Substitutions in a nanobody directed at a Chloroflexota signal peptidase I

The starting design was a 112-residue nanobody (VHH), modelled in complex with signal peptidase I from Chloroflexota, or possibly a single domain of it.

Target sequence: MNNLLLFIKQFRLFNISGQSMLPILSDGDVVITTSRIDFFQRGSIIVFTHNSNKEILFVKRIIGLPTEILNCNESFENIIIDSDEIFVLGDNQLDSFDSRKYGPIKMDQVLGKIIFRVWPLNKFGLIK

Starting nanobody sequence: EVQLVESGGGLVQAGGSLRLSCVASGIDYNFEYAAWYRQPPGNERDWVATIYDDELYYADSVKGRFTVSRDNAKNTLYLQMNSLEPEDTATYYCWDMGPIIWGQGTLVTVSS

A model of the two together, with the target as the first chain:
């Protein structure tokens, strides 16, 4: 019973707000996250807190992994990701406040990984 | 270093078709999450189409007329543009999630 309760408690529902994850996630989508993240994978979508305002949650995609060096057409220099950091980006390349503005985030800011969309029903399914 | 090179743009009459290509430099490149954007003259860049694994997404203005696809054996992303309208005139850019890169663009001009 305690293991089942811990297993269930890892899951949370979130309502997606804003346009930064278009077209993959739309305003009003409802998703399930898991707090069990054994390791961070490139391409995973995460929910995390912003350092300056812990009550605001952000949803972004992991683009850069710990210890990687990113080459970006939009940057004058390579971005070096520390061993405890990840680099995140919104899917909407035209309207996203992400690591291009505030740099890599610490892995301990991450609350969960999005694994499933439950609403709307015509988009029901796994999120990769 | 990976580079994206767009091609296939040009002058076309309204109602015509063009196929744009975006070729990635590098061996075994894979467009798992990639997109087309466009910038009309004097305007901001707009989203056109996205391929995400097996899913395809289109801006409302191009649905039914444009098709995004990929051929990973050729390291190429495609945009098939049919029933072109003068409002489709723009420089078209490909984008890829991998190393967060943009191509240099290919100009499409649709005349009346």
């Amino acid at each position: 019973m305690n293991n089942l309760l811990l297993f269930i408690k890892q899951f949370r529902l979130f309502n997606i707000s804003g346009q930064s994850m278009l077209p993959i996630l739309s305003d009003g989508d409802v998703v399930i996250t898991t707090s069990r993240i054994d390791f961070f994978q490139r391409g995973s979508i995460i929910v995390f807190t912003h350092n300056s305002n812990k009550e605001i949650l952000f949803v972004k995609r992991i683009i850069g992994l710990p210890t990687e060096i990113l080459n970006c057409n939009e940057s004058f220099e390579n971005i070096i990701i520390d061993s405890d950091e990840i680099f995140v980006l919104g899917d909407n390349q035209l309207d996203s406040f992400d690591s291009r503005k505030y740099g890599p985030i610490k892995m301990d800011q991450v609350l969960g990984k999005i694994i499933f969309r439950v609403w709307p029903l015509n988009k029901f399914g796994l999120i990769k | 270093e990976v580079q994206l090179v767009e091609s296939g743009g040009g002058l076309v009459q309204a109602g015509g078709s063009l196929r744009l290509s975006c070729v990635a430099s590098g061996i075994d490149y894979n467009f798992e999450y990639a997109a087309w954007y466009r910038q009309p003259p004097g305007n901001e860049r707009d989203w056109v189409a996205t391929i995400y694994d097996d899913e395809l997404y289109y801006a409302d203005s191009v649905k039914g007329r444009f098709t995004v696809s990929r051929d990973n054996a050729k390291n190429t992303l495609y945009l098939q543009m049919n029933s072109l309208e003068p409002e489709d005139t723009a420089t078209y850019y490909c984008w890829d999630m991998g190393p967060i890169i943009w191509g240099q663009g290919t100009l499409v001009t649709v005349s009346s």

Residues are numbered sequentially along each chain, with no antibody numbering scheme. All structures and effects on binding were computed, and none was measured.

The nanobody engaged the target through all three CDRs and part of its framework. In CDR1, Y33 lay against target R61 and D91. In CDR2, T50, Y52 and Y57 covered target loop residues P23 and I24, aided by framework W47, while D53 paired with target K128. CDR3 placed M97 and I100 on a largely hydrophobic patch and I101 beside target N73. Binder Y37, R45, W95 and W102 lined the target loop carrying Q93 and L94, and W102 also hydrogen-bonded to target N73 and E74. Each candidate carried one substitution and was compared with the baseline, the best design up to that point.

(1) Y57T in CDR2 reduced predicted binding. The tyrosine had rested on target P23 and I24, whereas with threonine the nanobody could not be placed reliably. A short, branched side chain probably could not cover this nonpolar loop surface as the ring had.

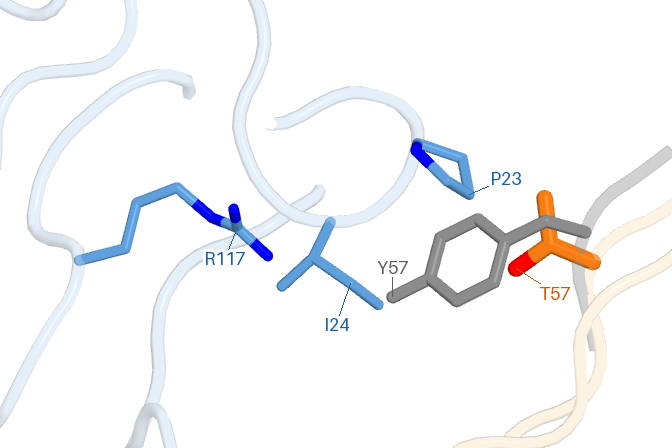
Y57T beside target P23, I24 and R117, with the old side chain in gray, the new one in orange and target residues in blue. These views use one predicted model apiece and draw its polar contacts as dashes; the discussion ignores those that don't recur across predictions.

(2) I100E in CDR3 ranked lower. The isoleucine had nestled among target I63, C72, F87 and L89, and the glutamate variant gave no dependable binding mode. Burying a carboxylate among nonpolar groups costs hydration, which likely accounted for the loss.

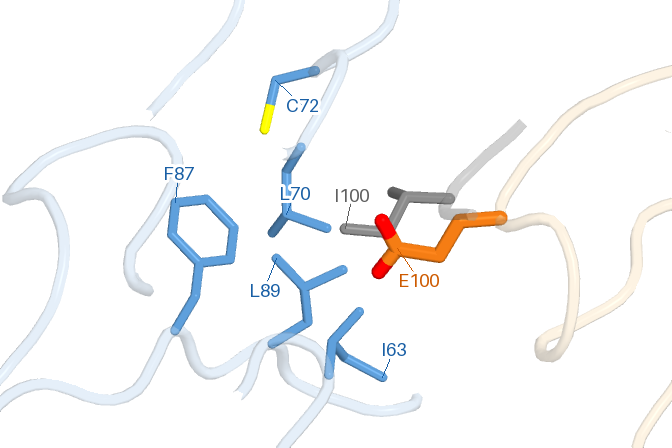
I100E with target I63, L70, C72, F87 and L89.

(3) The CDR1 substitution Y33A was predicted to be deleterious. Y33 had contacted target R61 and D91 and hydrogen-bonded to the latter. Alanine offers neither a ring nor a hydroxyl, and the modelled complex became uncertain, suggesting that a large side chain was needed here.

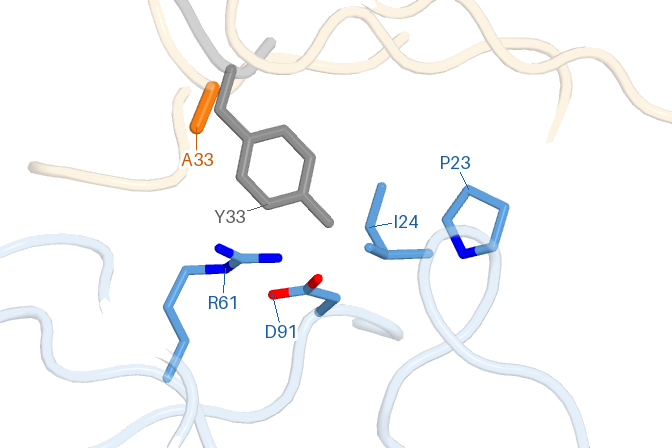
Y33A with target P23, I24, R61 and D91.

(4) With D53E in CDR2, predicted binding was essentially unchanged. The longer glutamate still touched target K128 but no longer formed the salt bridge, and binder I100 gained contact with target L70. The ion pair therefore appeared to contribute little, and D53 was retained.

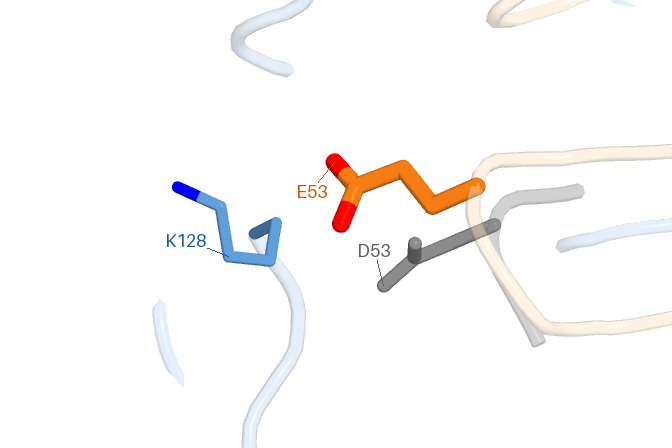
D53E next to target K128.

(5) I101V in CDR3 was predicted to be neutral. Isoleucine had leaned on target N73, which valine, one carbon shorter, only grazed. That extra contact seemed to matter little, and the baseline stayed the same.

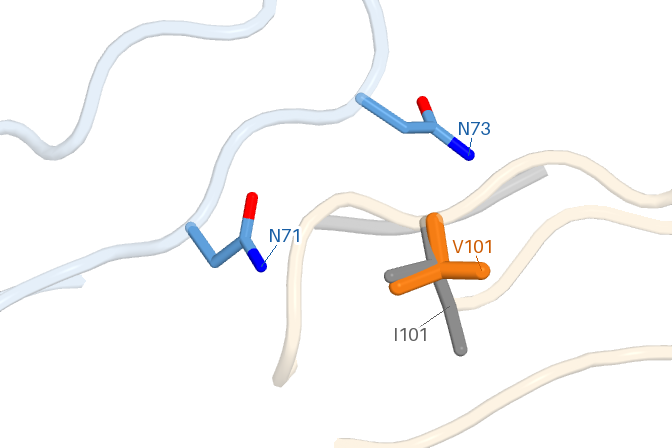
I101V near target N71 and N73.

(6) Y52P in CDR2 ranked below the baseline. The tyrosine had lain against target I24 and R61, with hydrogen bonds to R61 and the backbone of K128. With proline, no trustworthy arrangement of the complex emerged. Loss of the ring and its polar partners was a plausible cause, although proline may also have distorted the loop.

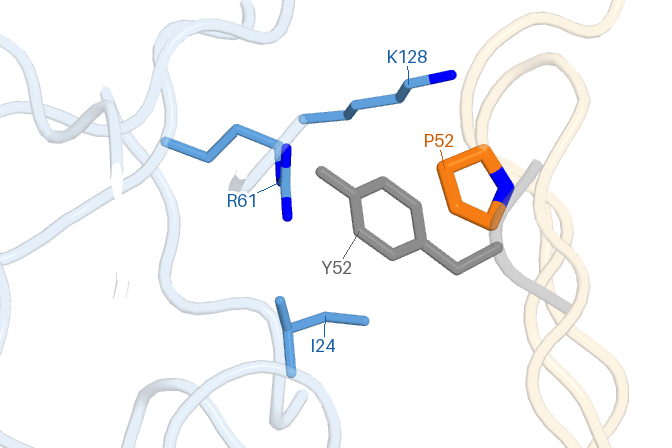
Y52P with target I24, R61 and K128.

(7) P99R in CDR3 greatly improved predicted binding. Like the proline, the arginine only brushed target N71 and C72, so its own contacts did not explain the gain. Nearby, binder M97 left target R61 and picked up L89 and D91. Removing proline may have let the loop settle differently, and a positive charge may have suited a site containing target E74 and D91. This candidate became the baseline.

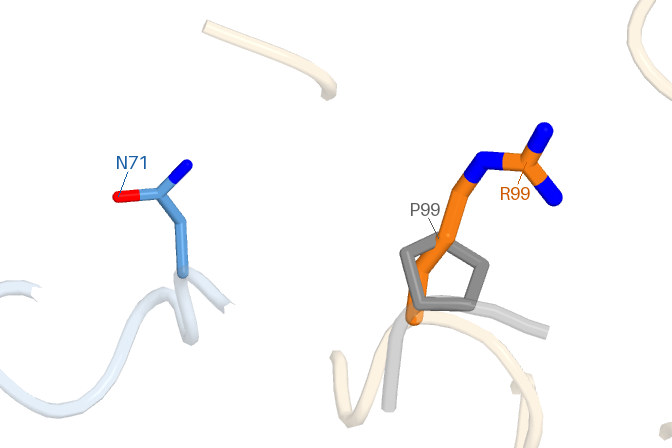
P99R near target N71.

(8) Y57N ranked far lower. The contacts of this CDR2 tyrosine with target P23 and I24 gave way to a complex that could not be modelled with confidence. As with threonine, a small polar side chain seemed a poor replacement against a nonpolar surface.

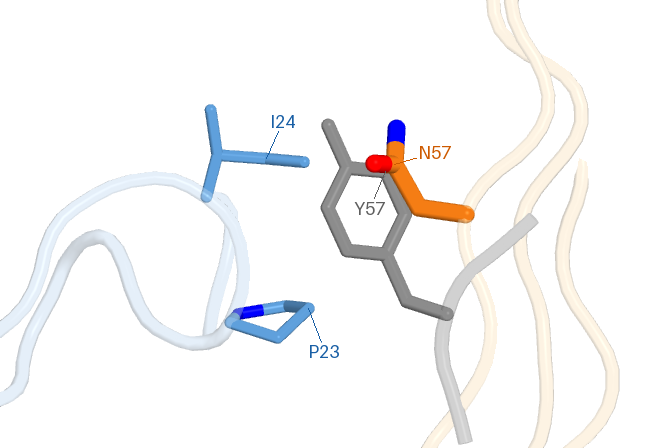
Y57N beside target P23 and I24.

(9) Predicted binding was reduced by R99I in CDR3. The arginine's marginal contacts with target N71 and C72 disappeared, and isoleucine found no consistent partner. Binder M97 lost target L89, although Y33 gained target I24 and I100 gained target L70. Simply replacing proline thus seemed insufficient to account for the advantage of arginine.

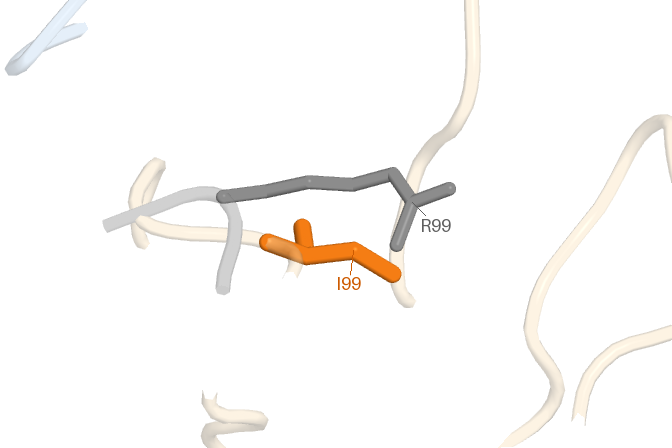
R99I, with no target residue close enough to be drawn.

(10) M97E in CDR3 was predicted to be deleterious. Glutamate kept the methionine's contacts with target I63, L89 and D91, but brought a negative charge close to that of D91. Binder Y33 lost target R61 and D91 and moved against G43, while Y52 took up contact and a hydrogen bond with D91. Charge repulsion, together with a carboxylate beside hydrophobic residues, probably outweighed the preserved fit.

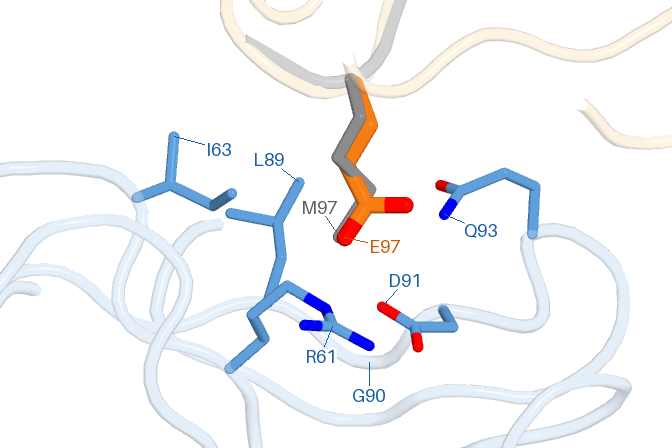
M97E among target R61, I63, L89, G90, D91 and Q93.

(11) Y57F in CDR2 sharply reduced predicted binding. Phenylalanine sat on target P23 and I24 just as tyrosine had, so the contacts did not account for the result. Together with the threonine and asparagine variants, it suggested that both ring and hydroxyl mattered, although no hydrogen bond from Y57 to the target was identified.

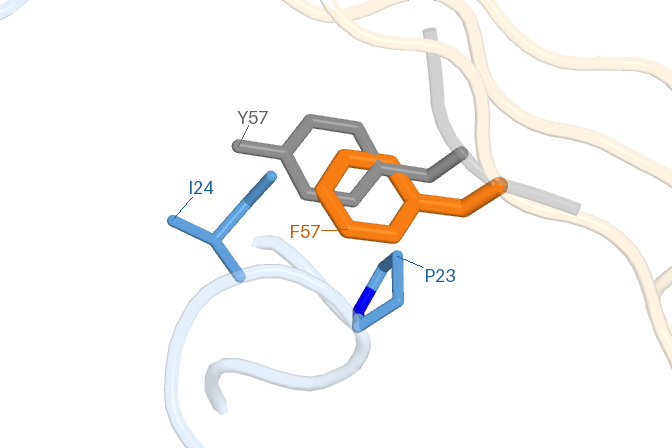
Y57F beside target P23 and I24.

(12) The CDR3 candidate I100F ranked far lower. Isoleucine had fitted against target I63, C72, F87 and L89, but phenylalanine left the nanobody's placement unresolved. Since both a charged and an aromatic replacement fared worse, the patch appeared to select for shape as well as hydrophobicity.

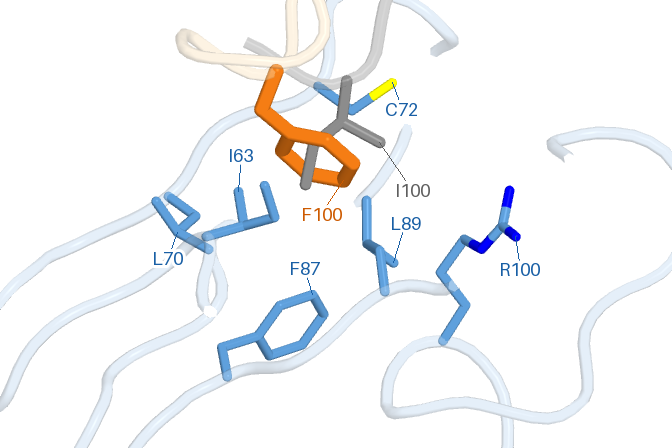
I100F with target I63, L70, C72, F87, L89 and R100.

(13) R99E in CDR3 was predicted to be deleterious. Faint contacts with target N71 and C72 were exchanged for equally faint ones with L89 and Q93. Binder I100 lost target I63, and Y37 lost a hydrogen bond to the backbone of target Q93. New contacts of binder Y33 with target I24 and M97 with target R61, plus a hydrogen bond from W95 to target Q93, did not compensate. Arginine had now outranked proline, isoleucine and glutamate, consistent with an indirect benefit from its charge or flexibility.

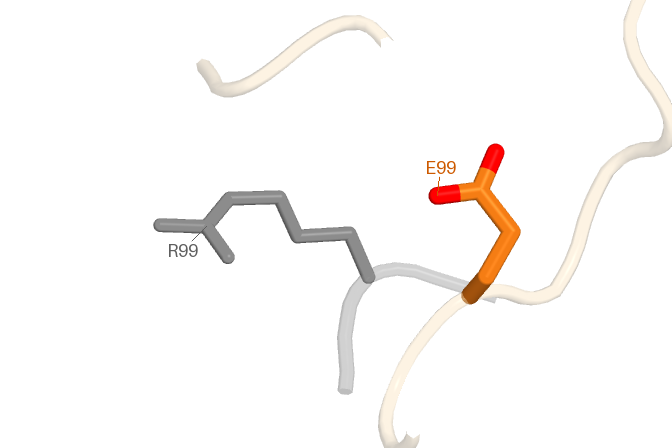
R99E, which has no target residue near enough to show.

(14) I101V, now combined with R99, left predicted binding about the same. This time valine maintained the isoleucine's contact with target N73. The two branched side chains again appeared interchangeable, and I101 was kept.

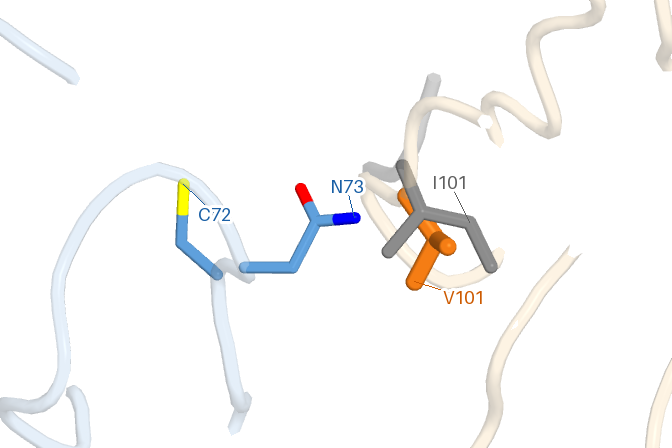
I101V near target C72 and N73.

(15) Y33H in CDR1 ranked far below the baseline. Tyrosine had contacted target R61 and hydrogen-bonded to D91, whereas histidine yielded no reliable complex. Although aromatic and able to form hydrogen bonds, histidine is shorter and more polar, and like alanine it may have left this space underfilled.

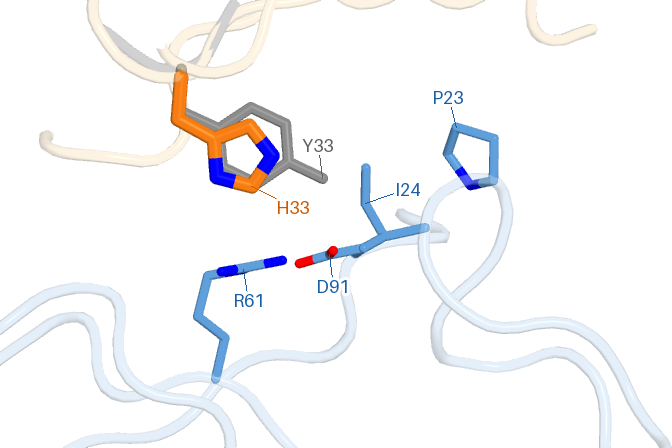
Y33H with target P23, I24, R61 and D91.

(16) I101M in CDR3 was predicted to be beneficial. Methionine contacted target N73, as isoleucine had, so no new partner explained the gain. A longer, unbranched side chain may have adapted to this loop better than isoleucine or valine. The substitution joined R99 in the baseline.

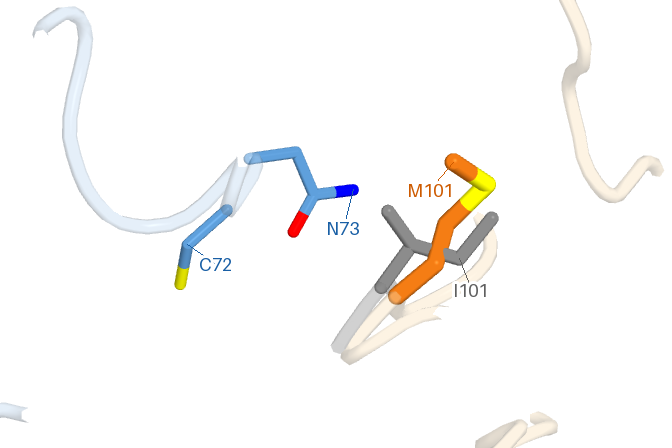
I101M near target C72 and N73.

(17) D53P in CDR2 improved predicted binding by a large margin. The salt bridge with target K128 was lost, and proline had no persistent target contact. Neighbouring binder Y52 gained contact with target P23 and exchanged its hydrogen bond to R61 for one to D91. Binder Y33 released target D91 and met G43. Proline may have held CDR2 in a shape that seated Y52 better, which the flexible glutamate would not have done. This substitution was also carried forward.

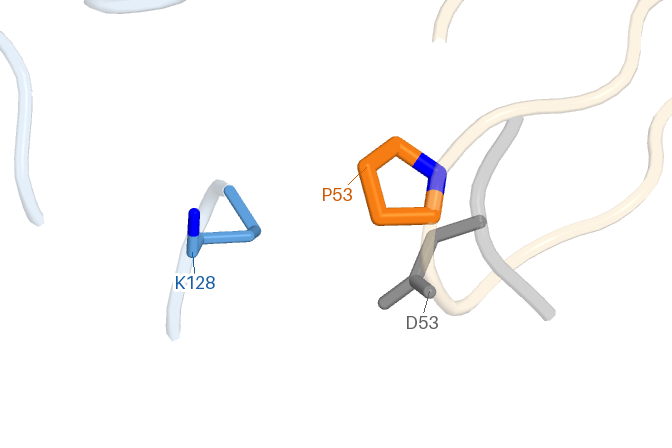
D53P with target K128.

The best design combined D53P, P99R and I101M. It ranked far higher than the starting design, and its interface was predicted with confidence.

Final nanobody sequence: EVQLVESGGGLVQAGGSLRLSCVASGIDYNFEYAAWYRQPPGNERDWVATIYPDELYYADSVKGRFTVSRDNAKNTLYLQMNSLEPEDTATYYCWDMGRIMWGQGTLVTVSS

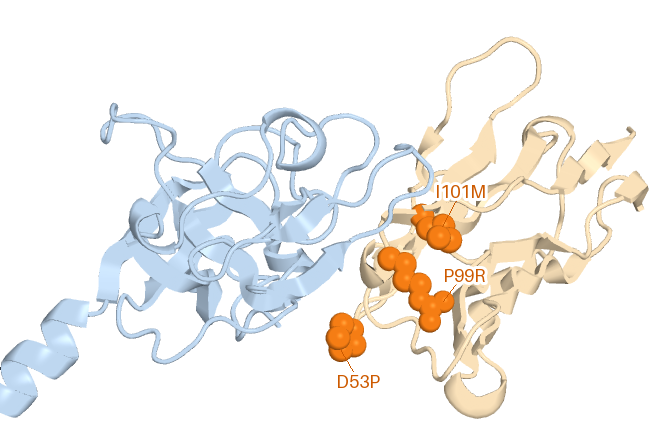
The whole final complex, with the target in pale blue, the binder in pale orange and the side chains that differ from the start as orange spheres.

For this target, the predictions favored a branched aliphatic residue at binder position 100, against target I63, C72, F87 and L89, with an uncharged methionine at 97 beside target I63 and D91. They favored tyrosine at binder positions 33, 52 and 57. In the final model, Y33 met target G43 and R61, Y52 hydrogen-bonded to target D91 and the backbone of I24, and Y57 covered target P23. Binder Y37, R45, W47, T50, W95 and W102 completed the interface but were not varied.

Around these contacts, the predictions preferred proline at binder position 53 and arginine at 99, both apparently acting indirectly, and methionine at 101 against target N73. The salt bridge to target K128 was dispensable. They disfavored a negative charge at binder positions 97, 99 or 100, an aromatic ring at 100, and every tested replacement of the three tyrosines, even phenylalanine at 57.